# Antibody substitutions against a holo-[acyl-carrier-protein] synthase

The target is holo-[acyl-carrier-protein] synthase from a Marinimicrobia bacterium.

Target sequence: MKPESNKVGTDIVEVSRIRQLANEHGERFYRHVYTEAEVKWCQGRAVPAMHLAGRFAAKEAVKKALLASGEENIPLSGIEIIRQEGCPPEVSLHLDLIRPYHCQVSISHTDSLATAVAIVAPQ

Starting antibody Fv, numbered sequentially along each chain: VH: EVQLVQSGAEVKKPGSSVKVSCKASGYTSTNYEMHWVRQAPGQGLEWIGEIGSDGSGINYNQKFKDRATLTVDKSTSTAYMELSSLRSEDTAVYYCARNQDDEEDDVYRTIWGQGTLVTVSS VL: DIQMTQSPSSVSASVGDRVTITCKASQGILVFLAWYQQKPGKSPKLLIYAGDKLASGVPSRFSDSGSGTDFTLTISSLQPEDFATYFCQQNVKTPYTFGGGTKVEIK

Folding the sequences together gives this model.
């Protein structure tokens, strides 16, 4: 039996695009992309759009890695990025997947851009 | 600590324009959202618009879309709000407000300018 | 636009009283609500953001509860410095509209 391989995903997001989507769609954008906990955490930061962009990039990176693993129909709101103070971000999947996965993600940003990389491993 | 200092009071005639400045003083970053809000005498608060630190992400309250212009001069840390075709009902105190500089896990706070009274009378 | 309906428009109260102020949005705003305090001749000051988080330096007698459309600001024991006008604001969608204000006056 061959071991199954890890998959990698990455994404880059402009912070201004997140501001635009939020302003255009309001509650609909937030509910479509984020969990309630993610919105509340980000809204508690001084510049919420920067942190929302980071979560967006992380969700897209995880989604790309899950798609590369053979999964389908992956809504971004089903990929939760959890941040405990002083800890790196963690991933919680609320999805109907073919199999369980362990996900790792790292997020970085500038004033104008957010980027993330994700590694997805079958358990 | 960052302070927002606005330009002084102005008296304008109907039909003219006003340009209010809002300069950040002290230690500040380039990553912010500047908001403009007005308050007519004895009245509530009315949001005019916002502009991002890079000069993009400009959004206007539709009520002001044809007459308001928001700009930022990054080199001087100064934001501007220009309102044209002034009417007597534009008489108000105009405020700028922004978020404090962002740090990971930092406490959210907002900083308001002292306000600029614009009086429109013939 | 999202209308913010604030009530009451004024309240007359004594030091030590519990004061509640409600704010209702015309459509869902999740937790994107802030409360401001304003004294005559002064700029507004942030009290509460993200629906229930206290701004730096704000006394613990101020609190908020609610989500979605209905929010309540509570002052658990009114102090002399709390006589002011209070505004809610939604910041989920532009224009970021304010409530009409609640003036808290000394009895």
């Amino acid at each position: 039996m061959k071991p199954e391989s890890n998959k990698v995903g990455t994404d880059i997001v402009e912070v201004s695009r997140i501001r635009q989507l939020a302003n255009e769609h309001g509650e609909r954008f937030y509910r479509h992309v984020y969990t309630e906990a993610e919105v509340k955490w980000c809204q508690g930061r001084a510049v919420p759009a920067m942190h929302l962009a980071g979560r967006f990039a992380a969700k897209e990176a995880v989604k790309k890695a899950l798609l590369a693993s053979g999964e389908e129909n992956i809504p971004l709101s089903g990929i939760e990025i959890i941040r405990q103070e002083g800890c790196p971000p963690e991933v919680s999947l609320h999805l109907d997947l073919i199999r369980p996965y362990h996900c790792q993600v790292s997020i970085s940003h500038t004033d104008s851009l957010a980027t993330a990389v994700a590694i997805v491993a079958p358990q | 600590e960052v302070q927002l200092v606005q330009s002084g009071a102005e008296v304008k005639k109907p039909g003219s324009s006003v340009k209010v400045s809002c300069k950040a003083s002290g230690y500040t970053s380039t990553n912010y959202e500047m908001h403009w809000v007005r308050q007519a005498p004895g009245q509530g608060l009315e949001w005019i618009g916002e502009i991002g630190s890079d000069g993009s992400g400009i959004n206007y309250n539709q009520k002001f879309k044809d007459r308001a212009t928001l700009t930022v001069d990054k080199s001087t840390s100064t934001a501007y709000m220009e309102l044209s075709s002034l009417r007597s009902e534009d008489t108000a105190v105009y405020y700028c407000a922004r978020n404090q500089d962002d740090e990971e896990d930092d406490v959210y706070r907002t900083i308001w300018g002292q306000g600029t009274l614009v009086t429109v009378s013939s | 636009d999202i209308q913010m309906t604030q009530s009451p428009s004024s309240v007359s109260a004594s030091v030590g009283d519990r004061v509640t102020i409600t704010c209702k949005a015309s459509q869902g705003i999740l937790v994107f609500l802030a409360w401001y305090q304003q004294k005559p001749g002064k700029s507004p000051k942030l009290l509460i953001y993200a629906g229930d988080k206290l701004a730096s330096g704000v006394p613990s007698r101020f609190s908020d509860s609610g989500s979605g459309t209905d929010f309540t600001l509570t002052i658990s024991s009114l102090q002399p410095e709390d006589f002011a006008t209070y505004f809610c604001q939604q910041n989920v969608k532009t224009p970021y509209t304010f409530g009409g204000g609640t003036k808290v006056e000394i009895k």

Every structure and binding outcome here comes from prediction rather than measurement.

## 1. Heavy Asp106→Gly and light Ala50→Gln

Predicted binding is greatly reduced relative to the starting design. Heavy Asp106 in CDR-H3 only grazes target Arg45, while light Ala50 in CDR-L2 rests against target Gln43. The mutant cannot be placed reliably. Glycine may loosen its loop, or glutamine may crowd a tight spot, but the effects cannot be separated.

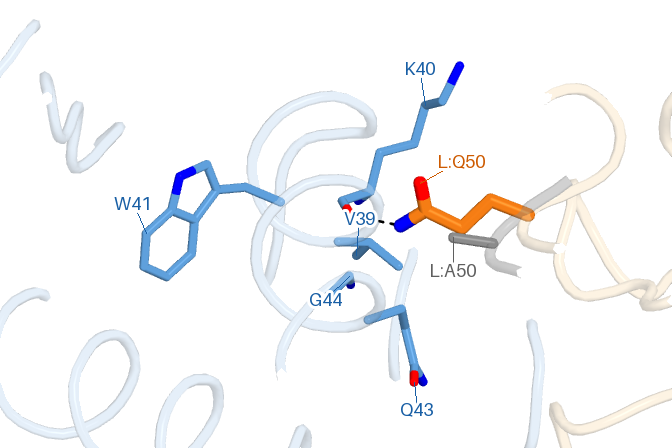
Light Ala50→Gln, with the old side chain in gray, the new in orange, and target residues including Lys40, Gln43 and Gly44 in blue. These views use one predicted model apiece and draw its polar contacts as dashes; the text follows the consensus of the predictions, so the two can differ.

## 2. Heavy Asp101→Glu

This CDR-H3 substitution reduces predicted binding. The aspartate only brushes target Ala46, and glutamate keeps its charge while adding one methylene. Even so, no dependable binding geometry emerges, a result that so faint a contact does not explain.

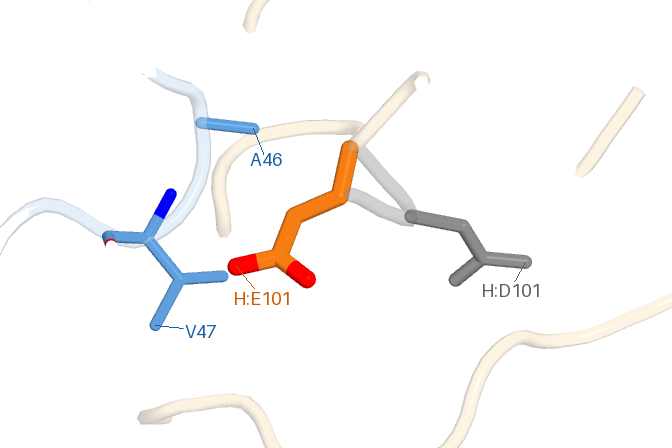
Heavy Asp101→Glu, overlaid on the earlier pose beside target Ala46 and Val47.

## 3. Light Asp52→Phe and light Val92→Thr

Together these sharply reduce predicted binding. Light Asp52 in CDR-L2 forms a salt bridge with target Lys40, and light Val92 in CDR-L3 lies against target Gly26 and Tyr30. The mutant's position is uncertain. Losing the charge pair could be costly, as could putting a hydroxyl into a nonpolar contact.

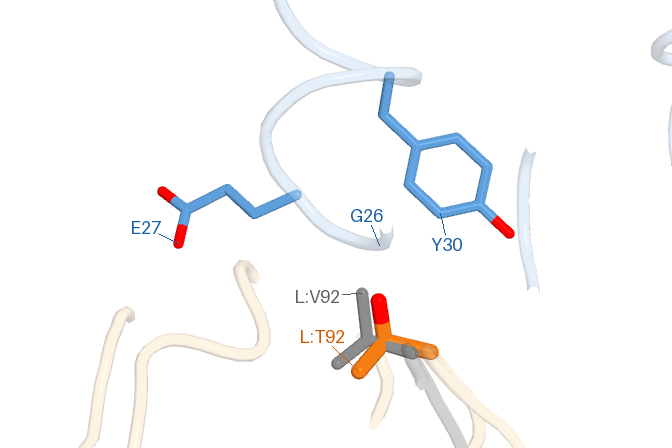
Light Val92→Thr near target Gly26, Glu27 and Tyr30.

## 4. Light Phe32→Met

Predicted binding is greatly improved, and this mutant becomes the current lead. In CDR-L1, methionine touches the same target residues as phenylalanine: Tyr30, Val39 and Gln43. Its flexible chain plausibly fits this helical surface better than a rigid ring. Elsewhere, light Val31 gains contact with target Glu36, and heavy Tyr108 loses its packing against target Arg45.

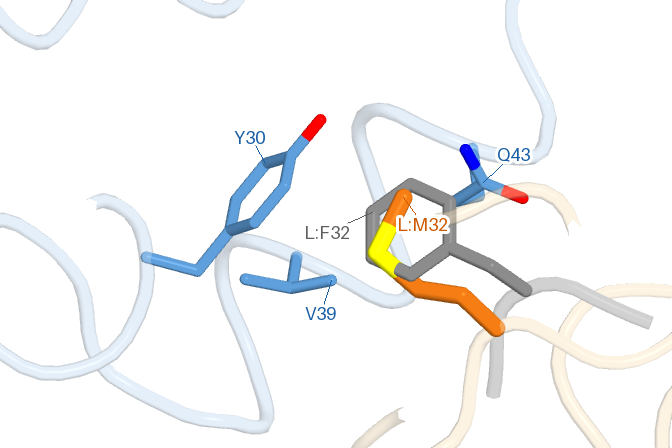
Light Phe32→Met among target Tyr30, Val39 and Gln43.

## 5. Light Val31→Ile and light Tyr96→Arg

The pair improves predicted binding, and both join light Met32 in the current lead. In CDR-L1, valine touches target Glu36 and Lys40, whereas the larger isoleucine meets Val39, Lys40 and Gln43. In CDR-L3, arginine turns tyrosine's marginal contact with target Asn23 into a hydrogen bond.

Heavy Thr30 and Glu50 also gain hydrogen bonds to target Asp111 and Asn23, respectively, and heavy Glu33 settles against target Arg19. Better packing, added polar contacts or both may account for the gain.

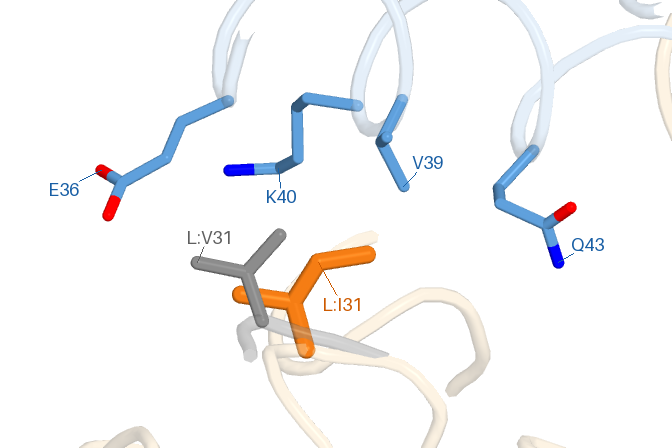
Light Val31→Ile beside target Glu36, Val39, Lys40 and Gln43.

## 6. Heavy Glu50→Ser and heavy Asp106→Tyr

Predicted binding is reduced. In CDR-H2, the shorter serine loses glutamate's hydrogen bond to target Asn23. In the current lead, heavy Asp106 lies against target Arg45 and hydrogen-bonds to target His51 and the Ala46 backbone. Tyrosine touches target Arg45 and Glu85 but makes none of those bonds. New hydrogen bonds elsewhere, including heavy Asn59 to target Asn23, apparently do not compensate.

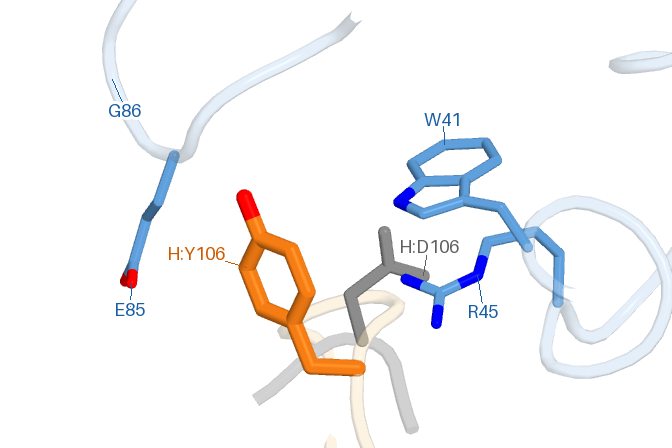
Heavy Asp106→Tyr near target Arg45 and Glu85, with the old binder overlaid on the new pose.

## 7. Heavy Gln100→Met and light Leu30→Glu

This mutant shows greatly reduced predicted binding. Heavy Gln100 in CDR-H3 scarcely reaches target Ala46, whereas light Leu30 in CDR-L1 nestles against target Glu27, Tyr30 and Arg31. No reliable complex results. Replacing a hydrophobic contact with a negative charge near target Glu27 is a plausible cause, though the methionine may contribute.

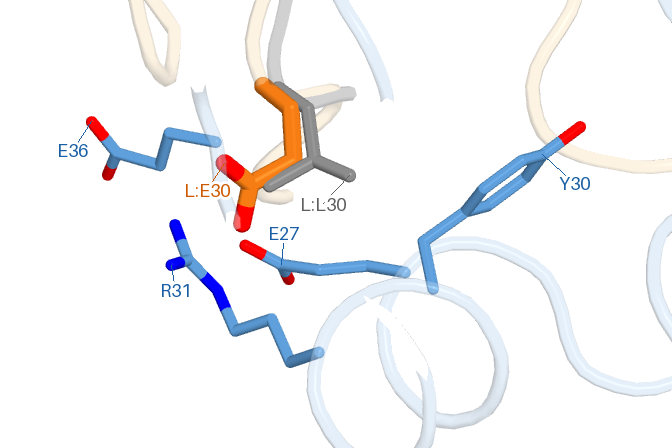
Light Leu30→Glu, overlaid on the earlier pose near target Glu27, Tyr30 and Arg31.

## 8. Heavy Tyr108→Trp and light Lys53→Gln

Against the current lead, predicted binding is reduced. Heavy Tyr108 in CDR-H3 touches target Ala46 and shares a backbone hydrogen bond with target Gly44. The bulkier tryptophan leans on target Gln43 and Gly44 without that bond. In CDR-L2, lysine's packing against target Lys40 and Gly44 dwindles to glutamine's glancing contact with Lys40. Either loss could matter.

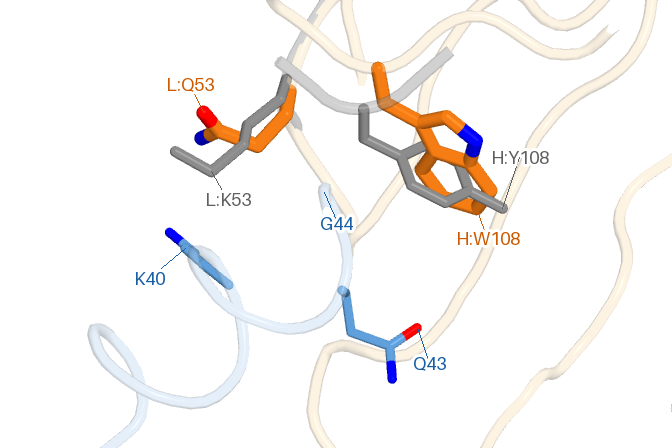
Heavy Tyr108→Trp and light Lys53→Gln near target Lys40, Gln43 and Gly44, with the old binder overlaid on the new pose.

## 9. Heavy Asn99→Tyr and light Leu30→Asn

A large reduction in predicted binding follows. Heavy Asn99 in CDR-H3 hydrogen-bonds to the target Ala46 backbone, while tyrosine merely skims Ala46 and Val47. Light Asn30 keeps none of leucine's steady contacts, and the antibody shifts on the target. Both sites lose interactions, so this mutant alone cannot apportion the cost.

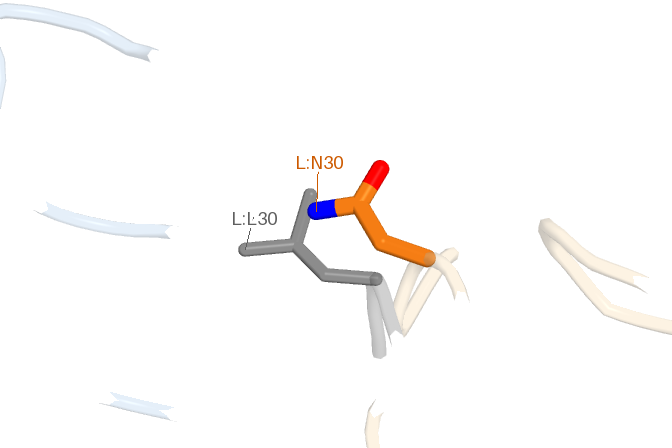
Light Leu30→Asn, with the old binder overlaid on the new pose and no target residue close enough to draw.

## 10. Heavy Glu33→Gly and light Arg96→Gln

Predicted binding is strongly reduced. Heavy Glu33 in CDR-H1 forms a salt bridge with target Arg19, which glycine cannot supply. The antibody repositions, and the glycine backbone hydrogen-bonds to target Asp111 instead. Light Gln96 loses arginine's bond to target Asn23. The two original polar contacts may help hold the antibody's orientation.

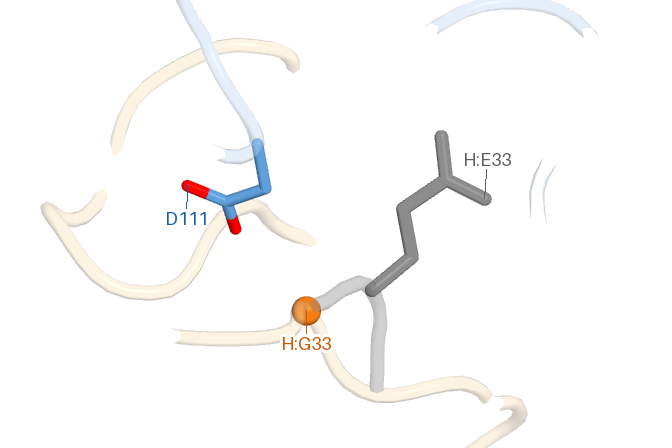
Heavy Glu33→Gly near target Asp111, with the old binder overlaid on the new pose.

## 11. Heavy Asp106→Tyr and heavy Val107→Tyr

These adjacent CDR-H3 substitutions greatly reduce predicted binding. Heavy Tyr106 contacts target Glu85, giving up aspartate's interactions with Arg45, Ala46 and His51. Heavy Val107 lightly touches target Gly44 through Ala46, and its replacement finds no lasting partner. Two large rings may fit poorly where a compact polar residue bonds to the target loop.

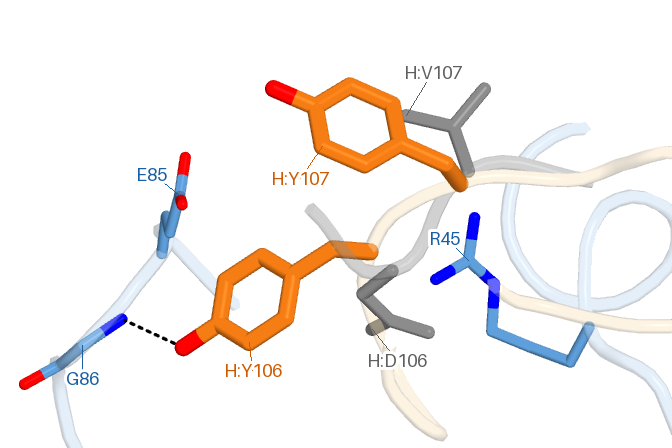
Heavy Asp106→Tyr and Val107→Tyr near target Arg45, Glu85 and Gly86, with the old binder overlaid on the new pose.

## 12. Heavy Asn99→Ser and light Ile31→Thr

Here predicted binding is reduced. Serine preserves the hydrogen bond to the target Ala46 backbone. The smaller, more polar threonine only grazes target Lys40, where isoleucine covers Val39, Lys40 and Gln43. That lost packing is a reasonable suspect, but neither substitution is tested alone, and heavy Tyr108 also loses its backbone bond to target Gly44.

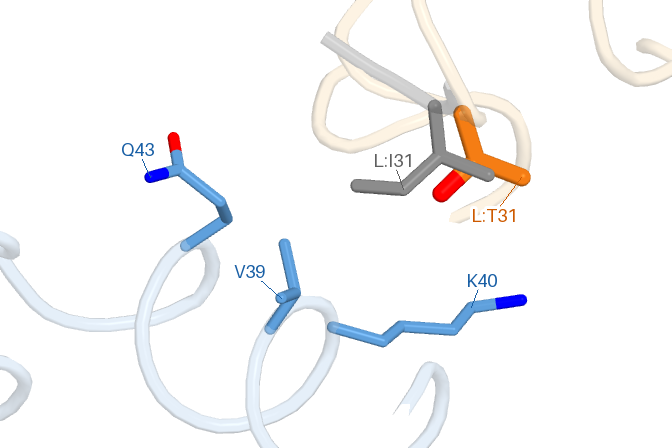
Light Ile31→Thr beside target Val39, Lys40 and Gln43.

## 13. Light Leu30→Asn

On its own, this substitution greatly reduces predicted binding. Without leucine against target Glu27, Tyr30 and Arg31, the antibody has no well-defined placement. Asparagine is similar in size but polar, suggesting that hydrophobic surface matters here. This substitution could by itself account for the loss in mutant 9.

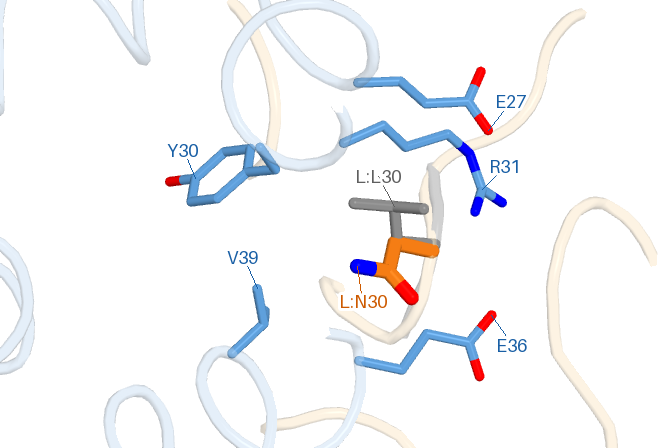
Light Leu30→Asn, overlaid on the earlier pose near target Glu27, Tyr30 and Arg31.

## 14. Light Leu30→Trp

Predicted binding is essentially unchanged, so the current lead keeps leucine. Tryptophan retains contact with target Glu27, Tyr30 and Arg31 and extends to Thr35, Glu36 and Val39. However, the antibody moves, and heavy Thr30 and Glu50 lose their bonds to target Asp111 and Asn23. Those losses may offset the broader packing.

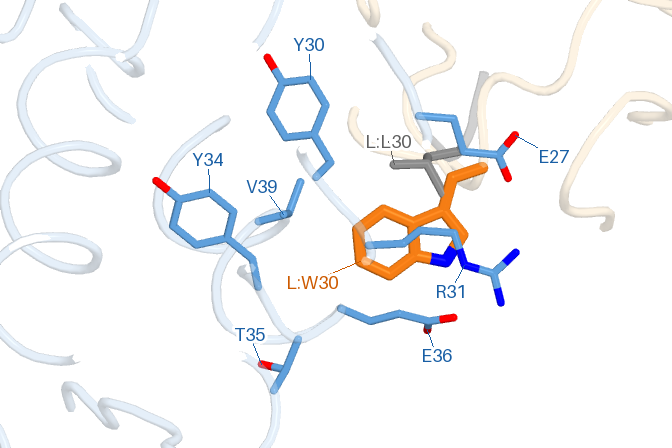
Light Leu30→Trp among target residues including Glu27, Tyr30, Arg31, Glu36 and Val39.

## 15. Heavy Tyr108→Phe and light Ala50→Leu

The combination reduces predicted binding. Phenylalanine touches target Gly44 but lacks tyrosine's backbone bond there and its contact with Ala46. Since that bond does not use the hydroxyl, its loss suggests a local rearrangement. Light Leu50 adds target Lys40 to alanine's Gln43 contact, while light Ile31 loses that same Gln43, possibly through crowding.

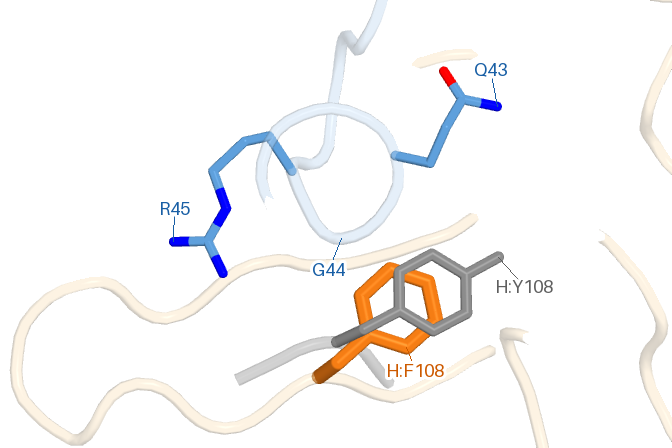
Heavy Tyr108→Phe near target Gln43, Gly44 and Arg45, with the old binder overlaid on the new pose.

## 16. Heavy Tyr108→Gly

Removing this side chain leaves predicted binding about unchanged, and the current lead stands. Glycine only brushes target Gly44, losing the backbone bond and the Ala46 contact. The antibody shifts, with heavy Asn99 bonding to the backbone of target Arg45 instead of Ala46, and heavy Asn31 bonding to target Asp111. The ring thus seems dispensable, which cautions against blaming this position alone for mutants 8 and 15.

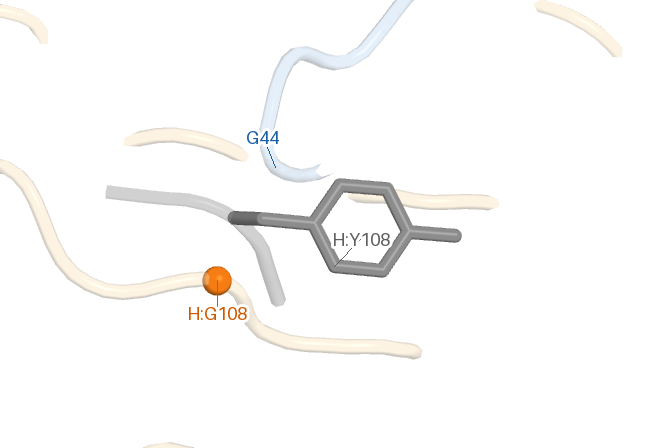
Heavy Tyr108→Gly near target Gly44, with the old binder overlaid on the new pose.

## The resulting design and what the target favors

Mutant 5 is the best design overall. It carries light Val31→Ile, Phe32→Met and Tyr96→Arg, and its predicted binding is greatly improved over the start, with a confidently modelled interface.

Final sequence: VH: EVQLVQSGAEVKKPGSSVKVSCKASGYTSTNYEMHWVRQAPGQGLEWIGEIGSDGSGINYNQKFKDRATLTVDKSTSTAYMELSSLRSEDTAVYYCARNQDDEEDDVYRTIWGQGTLVTVSS VL: DIQMTQSPSSVSASVGDRVTITCKASQGILIMLAWYQQKPGKSPKLLIYAGDKLASGVPSRFSDSGSGTDFTLTISSLQPEDFATYFCQQNVKTPRTFGGGTKVEIK

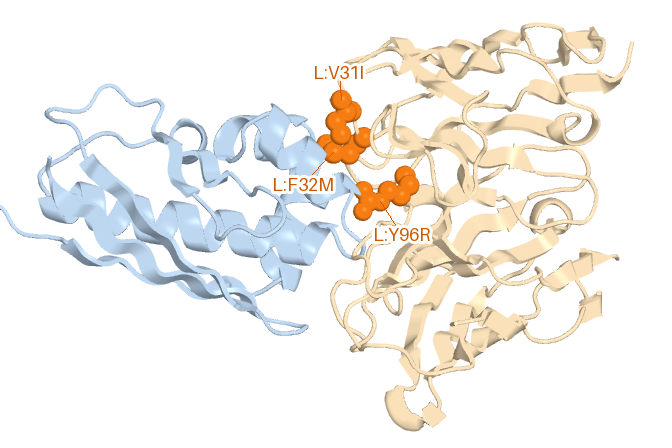
The final complex, with the target pale blue, the binder pale orange and side chains that differ from the start as orange spheres.

The predictions favor hydrophobic CDR-L1 side chains against the target's helical surface around Tyr30, Val39 and Gln43. Single substitutions give the clearest evidence: methionine outperforms phenylalanine at light 32, and light 30 accepts leucine or tryptophan but not asparagine. Isoleucine at light 31 is supported only by paired substitutions.

Around this patch, the predictions favor keeping complementary polar groups, again on evidence from pairs. Acidic heavy Glu33 and light Asp52 meet target Arg19 and Lys40, respectively. Heavy Glu50 and light Arg96 are long enough to hydrogen-bond to target Asn23, while compact heavy Asn99 and Asp106 bond to the target Ala46 backbone.

They disfavor polar residues at light 30 and lengthening heavy Asp101 to glutamate. Less certainly, they disfavor bulk at light 50 or heavy 106 and 107, and the removal of either salt bridge.